The target is a DUF4240 domain-containing protein from Streptomyces sp. SID3343.

Target sequence: MTWERFWQLVEVFGGEADTETCKRFEEACARLTEILSREPVGQIIGFGERLAEALHRLDRADFGTLPVLGMERPDGSPFPQSDDSFLYSRAAVVAAGRQAYESVFGHPERFVPFTALQCEELLYVHEEAFEQVAGTEWDRLTLYDYESCSNKDGWPKLSG

Starting minibinder sequence: MTEQNRRREDRKAARVAQREFVEFLKSNPNITEAELEARIQEIIDKFPRMRDFFESFDVPGMKLPEKVREIIRVLERFA

Modelled complex:
Amino acid sequence: MTWERFWQLVEVFGGEADTETCKRFEEACARLTEILSREPVGQIIGFGERLAEALHRLDRADFGTLPVLGMERPDGSPFPQSDDSFLYSRAAVVAAGRQAYESVFGHPERFVPFTALQCEELLYVHEEAFEQVAGTEWDRLTLYDYESCSNKDGWPKLSG
Amino acid sequence: MTEQNRRREDRKAARVAQREFVEFLKSNPNITEAELEARIQEIIDKFPRMRDFFESFDVPGMKLPEKVREIIRVLERFA
Repeated sequence: MTWERFWQLVEVFGGEADTETCKRFEEACARLTEILSREPVGQIIGFGERLAEALHRLDRADFGTLPVLGMERPDGSPFPQSDDSFLYSRAAVVAAGRQAYESVFGHPERFVPFTALQCEELLYVHEEAFEQVAGTEWDRLTLYDYESCSNKDGWPKLSG
Repeated sequence: MTEQNRRREDRKAARVAQREFVEFLKSNPNITEAELEARIQEIIDKFPRMRDFFESFDVPGMKLPEKVREIIRVLERFA
């Protein structure tokens, strides 16, 4: 799977993310699963590898320590991103496409609107397509771990 | 089973538990503080990553009905 093909497939989300785009994530992910289920299994696995790498590269403290936009704790203090919330918000950046993804890299403030977006469904697209095509459960490692705080370079205070 | 598949299954199971917890809270408006804490601890025992999430609602002076409403509000937004 090339990066060009990966980003071309991601175009099913239609570009810029917002509240209405968030409501459409389920439909876009269902279309992407259908498209991938018609691909050779190696392309499905390759999509998973590209997605994991893209998510891993966004696993940085300057993104993950931002509060959730539009949410406050009951005492009025900022609501923190959980590990899973941060993962789903990183997936929303990927869903927003190549230009949004690259734009966020150099400008952590541009991640702020994505803290309010959750695209968990994108994590499962290649897994569901793989299970349909291969007839077996997805039980594979990706080269890059994408769980929050797993990227040591992105979390220097956690590095030992 | 790979570590990544284990995390995937854990994440899916946690989503189901969160939805069931929201329904439980809505169905039990007279829940006591002890009952709420016991149910939260059961979830944390199964899903240790949720400890920090639930602890974010431990605000001094917050009354039980307010805490329940805030938990529901947040979980419904992310569920």

All structures and binding outcomes below are computational predictions, judged by a score for the modelled interface, and none has been measured.

## Mutant 1: R15->K and R49->F

The template, meaning the best design so far, is initially the starting binder. Its R15, in helix 1, forms a salt bridge with target E120, and its R49, in helix 3, forms another with target D84. With R15->K and R49->F together, the mutant is inferior by the score. It cannot be placed confidently on the target. Lysine keeps a positive charge and phenylalanine removes one, but this pair alone cannot show which mutation matters.

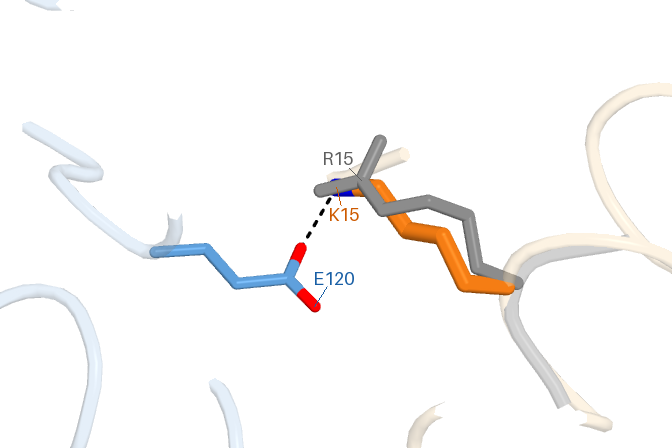
R15->K is shown beside target E120, with the old side chain in gray, the new one in orange and the target in blue. Only one of the repeated predictions is pictured each time, with dashes for its possible hydrogen bonds; the text counts only contacts that most of the models share.

## Mutant 2: R11->L

Binder R11, in helix 1, rests against target Y88 and pairs with target E147. R11->L proves far inferior by the score, and no reliable binding mode emerges. Leucine could offer a nonpolar surface to the tyrosine, but it probably lacks the reach and charge that this acidic site calls for.

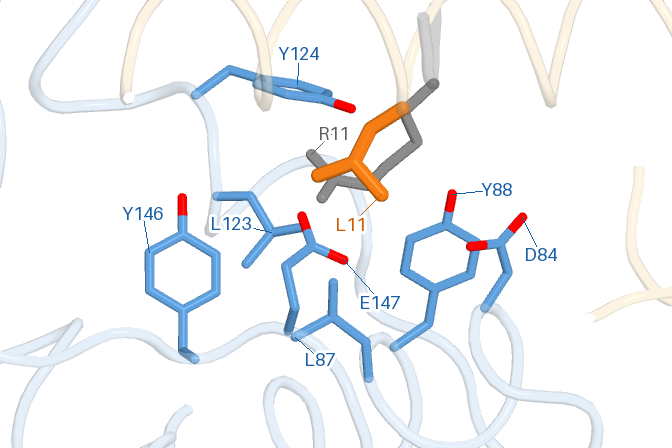
R11->L is shown with nearby target residues, including D84, Y88 and E147.

## Mutant 3: K12->Y

K12->Y replaces a helix 1 lysine that lies against target Y124. The score rates this mutant inferior to the template. Its position on the target is uncertain. A rigid ring may fit less well here than a flexible, positively charged chain.

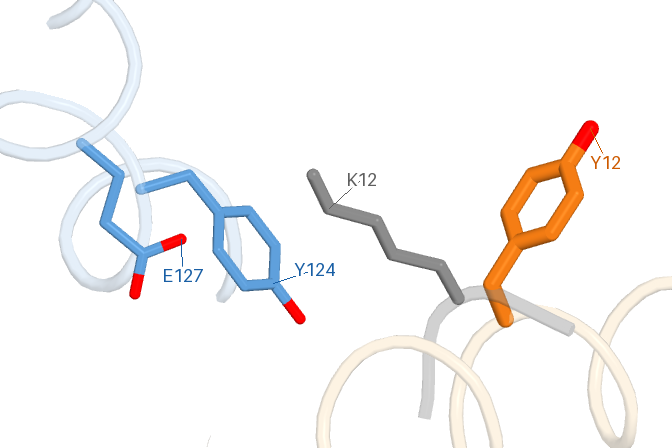
K12->Y is shown with target Y124 and E127.

## Mutant 4: V59->N

From a binder loop, V59 touches target P74 and D75. The V59->N mutant is inferior by the score and has no dependable modelled complex. A polar amide is plausibly a poorer partner than valine for the nonpolar proline ring.

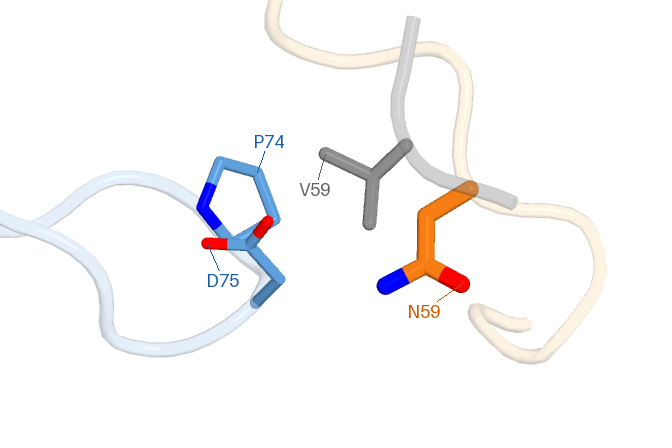
V59->N is shown with target P74 and D75.

## Mutant 5: R15->K

R15->K is now made alone, at the binder residue that pairs with target E120. By the score, it is comparable to the template, which is retained. K15 keeps the salt bridge and also packs against E120, while binder R77 loses a hydrogen bond to the backbone of target L69. Either basic residue seems adequate, which implicates R49->F, alone or in combination, in the result for mutant 1.

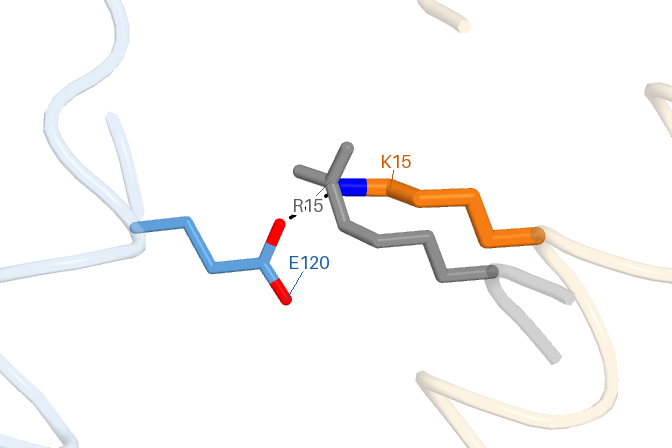
R15->K is shown next to target E120.

## Mutant 6: N5->S

Near the start of helix 1, binder N5 hydrogen bonds to target D139. N5->S is superior by the score and is carried forward as the new template. Serine makes a hydrogen bond to the same aspartate. Its smaller size may let the helix settle more easily against this target loop, although the contacts themselves do not explain the gain.

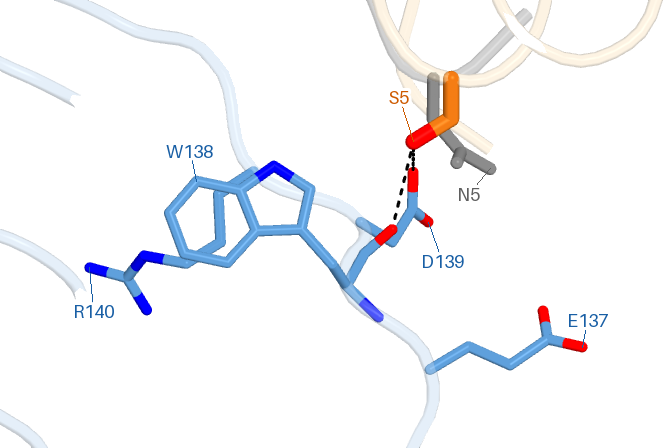
N5->S is shown with target E137, W138, D139 and R140.

## Mutant 7: Q4->R

Binder Q4, in helix 1, packs against target L141 and hydrogen bonds to both the backbone and the side chain of target T142. Q4->R gives a mutant that is inferior by the score. Arginine only grazes target L141, T142, Y146 and E147, and binder T2 loses its backbone hydrogen bond to target D139. The glutamine amide, which can both donate and accept hydrogen bonds, appears better matched to this loop than a longer, charged group.

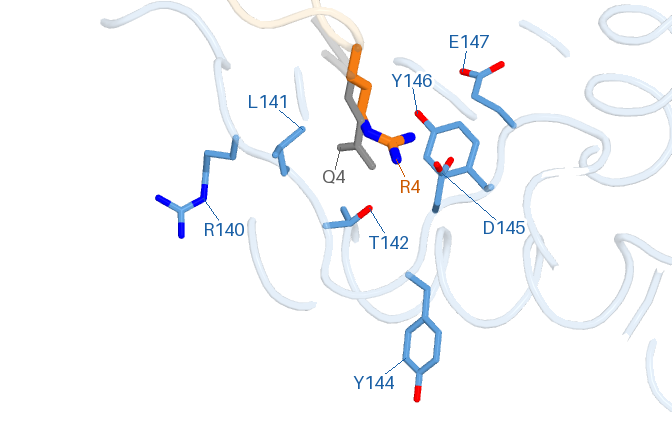
Q4->R is shown with target residues including L141, T142, Y146 and E147.

## Mutant 8: R8->Q

R8->Q alters a helix 1 residue that packs against target Y124 and E127, forms a salt bridge with E127 and hydrogen bonds to the backbone of target W138. The mutant scores as superior and becomes the template. Q8 preserves the packing and hydrogen bonds to target E127 and the backbone of L123. Binder M1 gains contact with target D139, while binder R11 loses packing against target D84. A shorter, neutral side chain may fit this site well enough to outweigh the lost salt bridge.

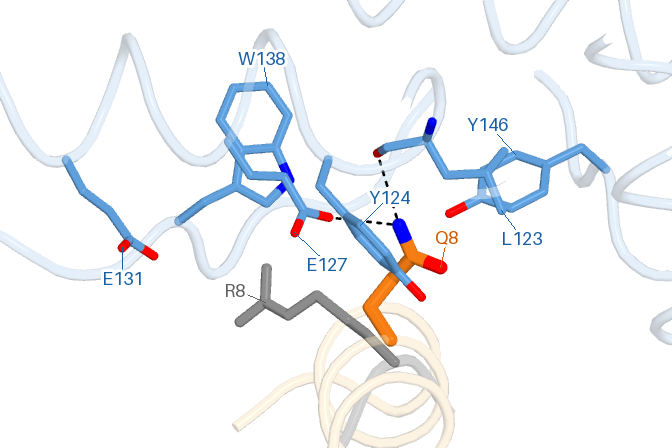
R8->Q is shown with target residues including L123, Y124, E127 and W138.

## Mutant 9: M1->L and S5->R

Binder M1 and S5 both touch target D139, and S5 hydrogen bonds to it and to the backbone of target W138. Combining M1->L with S5->R leaves the score essentially unchanged, and neither is kept. Both new residues contact target L141, and R5 bonds to the D139 backbone. Binder T2 loses its hold on D139, while binder Q4, Q8 and R11 gain packing against target D145, E147 and D84, respectively. These gains and losses may cancel.

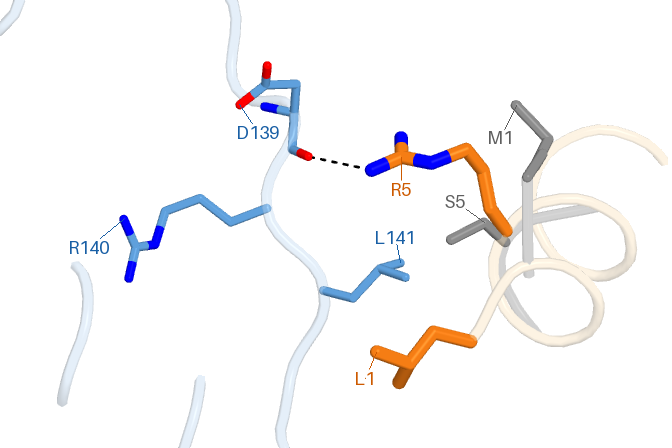
M1->L and S5->R are shown with target D139, R140 and L141, with the old binder superimposed on the new pose.

## Mutant 10: K12->E and F78->Y

In the current template, K12 lies against target Y124 and forms a salt bridge with target E127. Binder F78, in helix 4, packs among target V68, M71, F79 and Q118. The mutant carrying K12->E and F78->Y is far inferior by the score, with no confidently predicted placement. Glutamate could be repelled by E127, and the tyrosine hydroxyl could be awkward in a largely nonpolar patch, but the two effects cannot be separated.

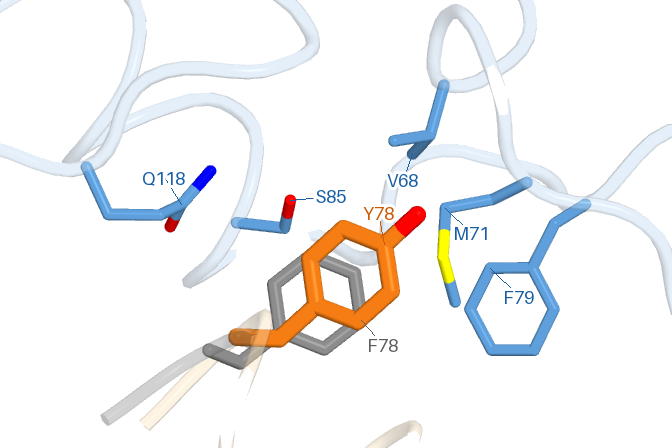
F78->Y is overlaid on the template's pose with target residues including V68, M71, F79 and Q118.

## Mutant 11: M62->L and E70->D

Binder M62 reaches from a loop to target P74, whereas E70, in helix 4, has no persistent target contact in this template. M62->L with E70->D is far superior by the score, and both mutations enter the template.

L62 and D70 each pack against P74. Binder D52 gains contact with target S82 and a hydrogen bond to the backbone of target D83. On the other hand, binder E9 comes close to the like-charged target E127, and some contacts disappear, including those of binder R7 (a salt bridge) with target E147 and binder F57 with P74. More compact side chains may seat the proline better, though neither mutation can be credited individually.

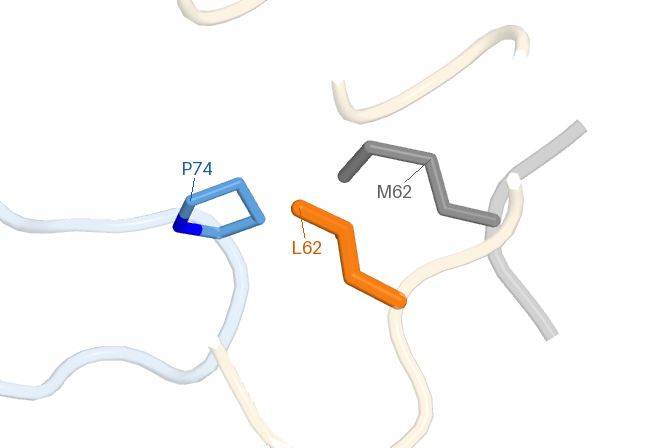
M62->L is shown against target P74.

## Mutant 12: K12->Y

K12->Y is tested in the updated template, where the lysine still rests on target Y124. This time the score places it far below the template, making it a markedly inferior mutant. Y12 holds no stable contact with the target. Binder M1 also loses target D139, and binder Q4 loses its packing against target Y146 and its bond to the T142 backbone. Together with mutant 3, this suggests that lysine helps position helix 1 in a way tyrosine does not.

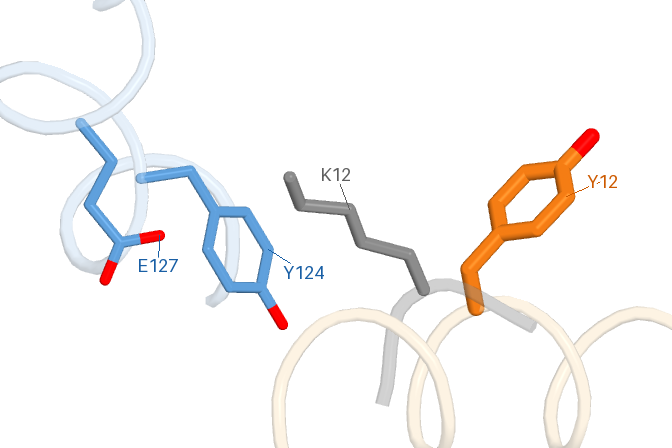
K12->Y is shown in the updated binder with target Y124 and E127.

## Mutant 13: Q8->M

Binder Q8 packs against target Y124 and E127, with hydrogen bonds to E127 and the L123 backbone. Q8->M is about equal by the score and is not adopted. Methionine gives up both bonds but lies against target Y124 and Y146. Binder T2 trades a hydrogen bond to target D139 for one to the R140 backbone, and binder M1 leaves D139. Nonpolar packing apparently compensates, consistent with position 8 favoring a neutral side chain of moderate length.

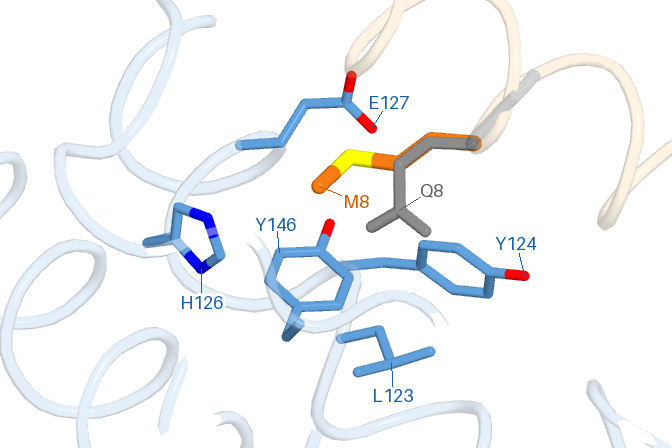
Q8->M is shown with target residues including L123, Y124, E127 and Y146.

## Mutant 14: A79->E

The binder's C-terminal A79 only brushes target C22. After A79->E, the score is much the same, so the template stands. The glutamate finds no lasting partner, although the distant binder R7 regains its salt bridge with target E147. This terminal position probably contributes little to the interface.

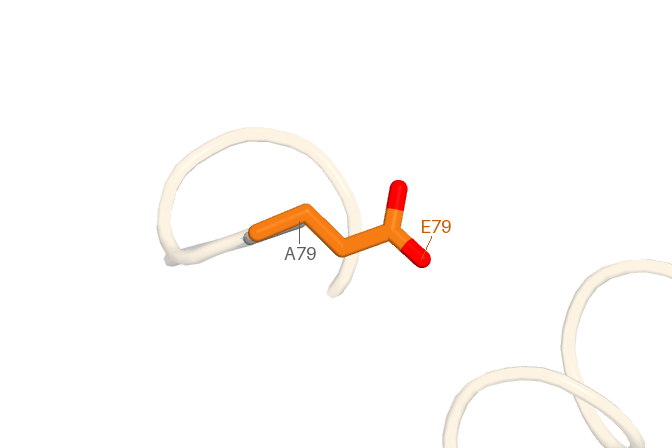
A79->E is shown, with no target residue close enough to be drawn.

## Mutant 15: R15->F and F78->Y

R15->F changes the binder residue paired with target E120, and F78->Y changes the ring packed against target V68, M71 and Q118. By the score, the combination is far inferior. No trustworthy pose is obtained. Losing the salt bridge is a plausible cause, and the added hydroxyl may contribute, but F78->Y has appeared only alongside other mutations.

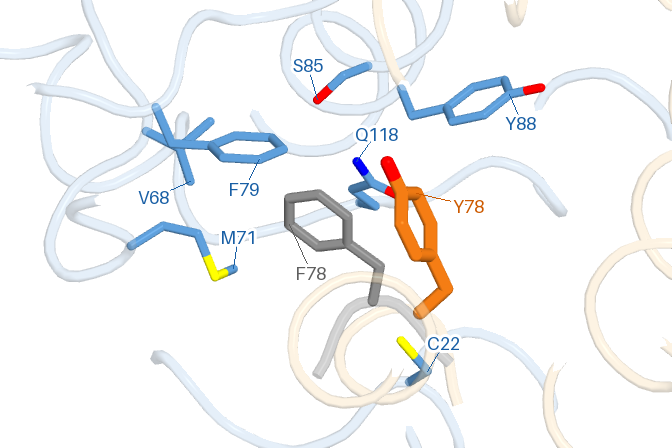
F78->Y is overlaid on the template's pose with target residues including V68, M71, F79 and Q118.

## Mutant 16: R15->A

R15->A shortens the binder's salt-bridge partner for target E120 to a methyl group. The result is far inferior by the score. Alanine scarcely reaches E120, and binder M1 and T2 lose contacts with target D139, despite new packing by binder Q4, S5 and Q8. Since lysine is tolerated here, a long, positive side chain likely helps hold helix 1 in place.

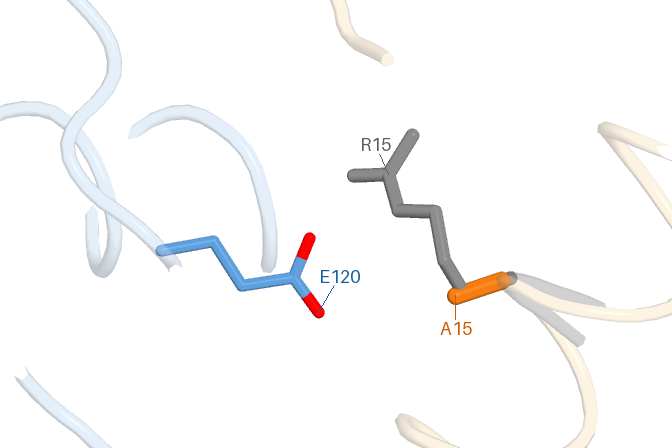
R15->A is shown with target E120, with the old binder superimposed on the new pose.

## Mutant 17: L62->F

Binder L62 packs against target P74. L62->F yields a far inferior mutant by the score. Phenylalanine still touches the proline, as binder V59 now does, and binder R7 gains salt bridges with target D84 and E147. However, binder D52 loses its packing against target S82. The larger ring may shift the binder, but the contacts do not account for so large a decline.

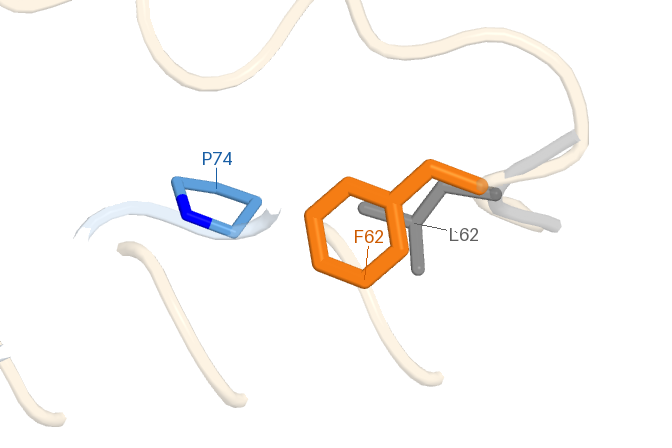
L62->F is shown with target P74, with the old binder superimposed on the new pose.

## Mutant 18: R15->Y

R15->Y puts a phenol ring in place of the binder arginine that pairs with target E120. The score ranks this mutant far inferior to the template, and its binding mode is unresolved. Tyrosine can donate a hydrogen bond but cannot form a salt bridge. Across the substitutions at position 15, positive charge seems to matter more than bulk.

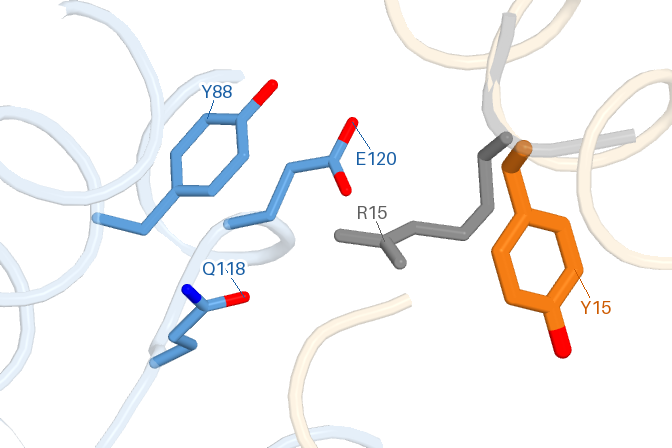
R15->Y is overlaid on the template's pose with target Y88, Q118 and E120.

## Final design and target preferences

The best design overall is mutant 11, which carries N5->S, R8->Q, M62->L and E70->D. It is far superior to the starting binder by the score, and its interface is predicted with confidence.

Final sequence: MTEQSRRQEDRKAARVAQREFVEFLKSNPNITEAELEARIQEIIDKFPRMRDFFESFDVPGLKLPEKVRDIIRVLERFA

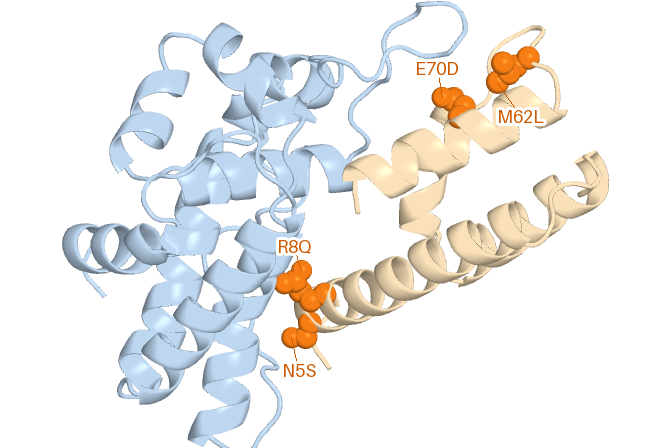
The final complex is shown with the target in pale blue, the binder in pale orange and the side chains that differ from the start as orange spheres.

The predictions favor long, basic side chains facing the target's acidic residues. Binder R11 pairs with target D84 and E147 while packing against Y88, and arginine or lysine at binder position 15 serves target E120. Binder K12, against target Y124, is preferred over tyrosine. Binder R49, paired with target D84, also appears worth keeping, on less direct evidence.

Positive charge is not favored everywhere. Near target W138 to T142, the models prefer glutamine at binder position 4 and a small serine over asparagine at position 5. Position 8, beside target Y124 and E127, does best with glutamine or methionine.

Around target P74 and D75, the favored binder residues are the compact V59 and the combination of L62 and D70. Binder F53, F57, V74 and F78 cover the nonpolar surface formed by target V68, M71 and F79, although none was tested alone.

The predictions argue against removing the charge at binder positions 11 or 15, placing aromatic rings at 12 or 62, and introducing arginine at 4 or asparagine at 59.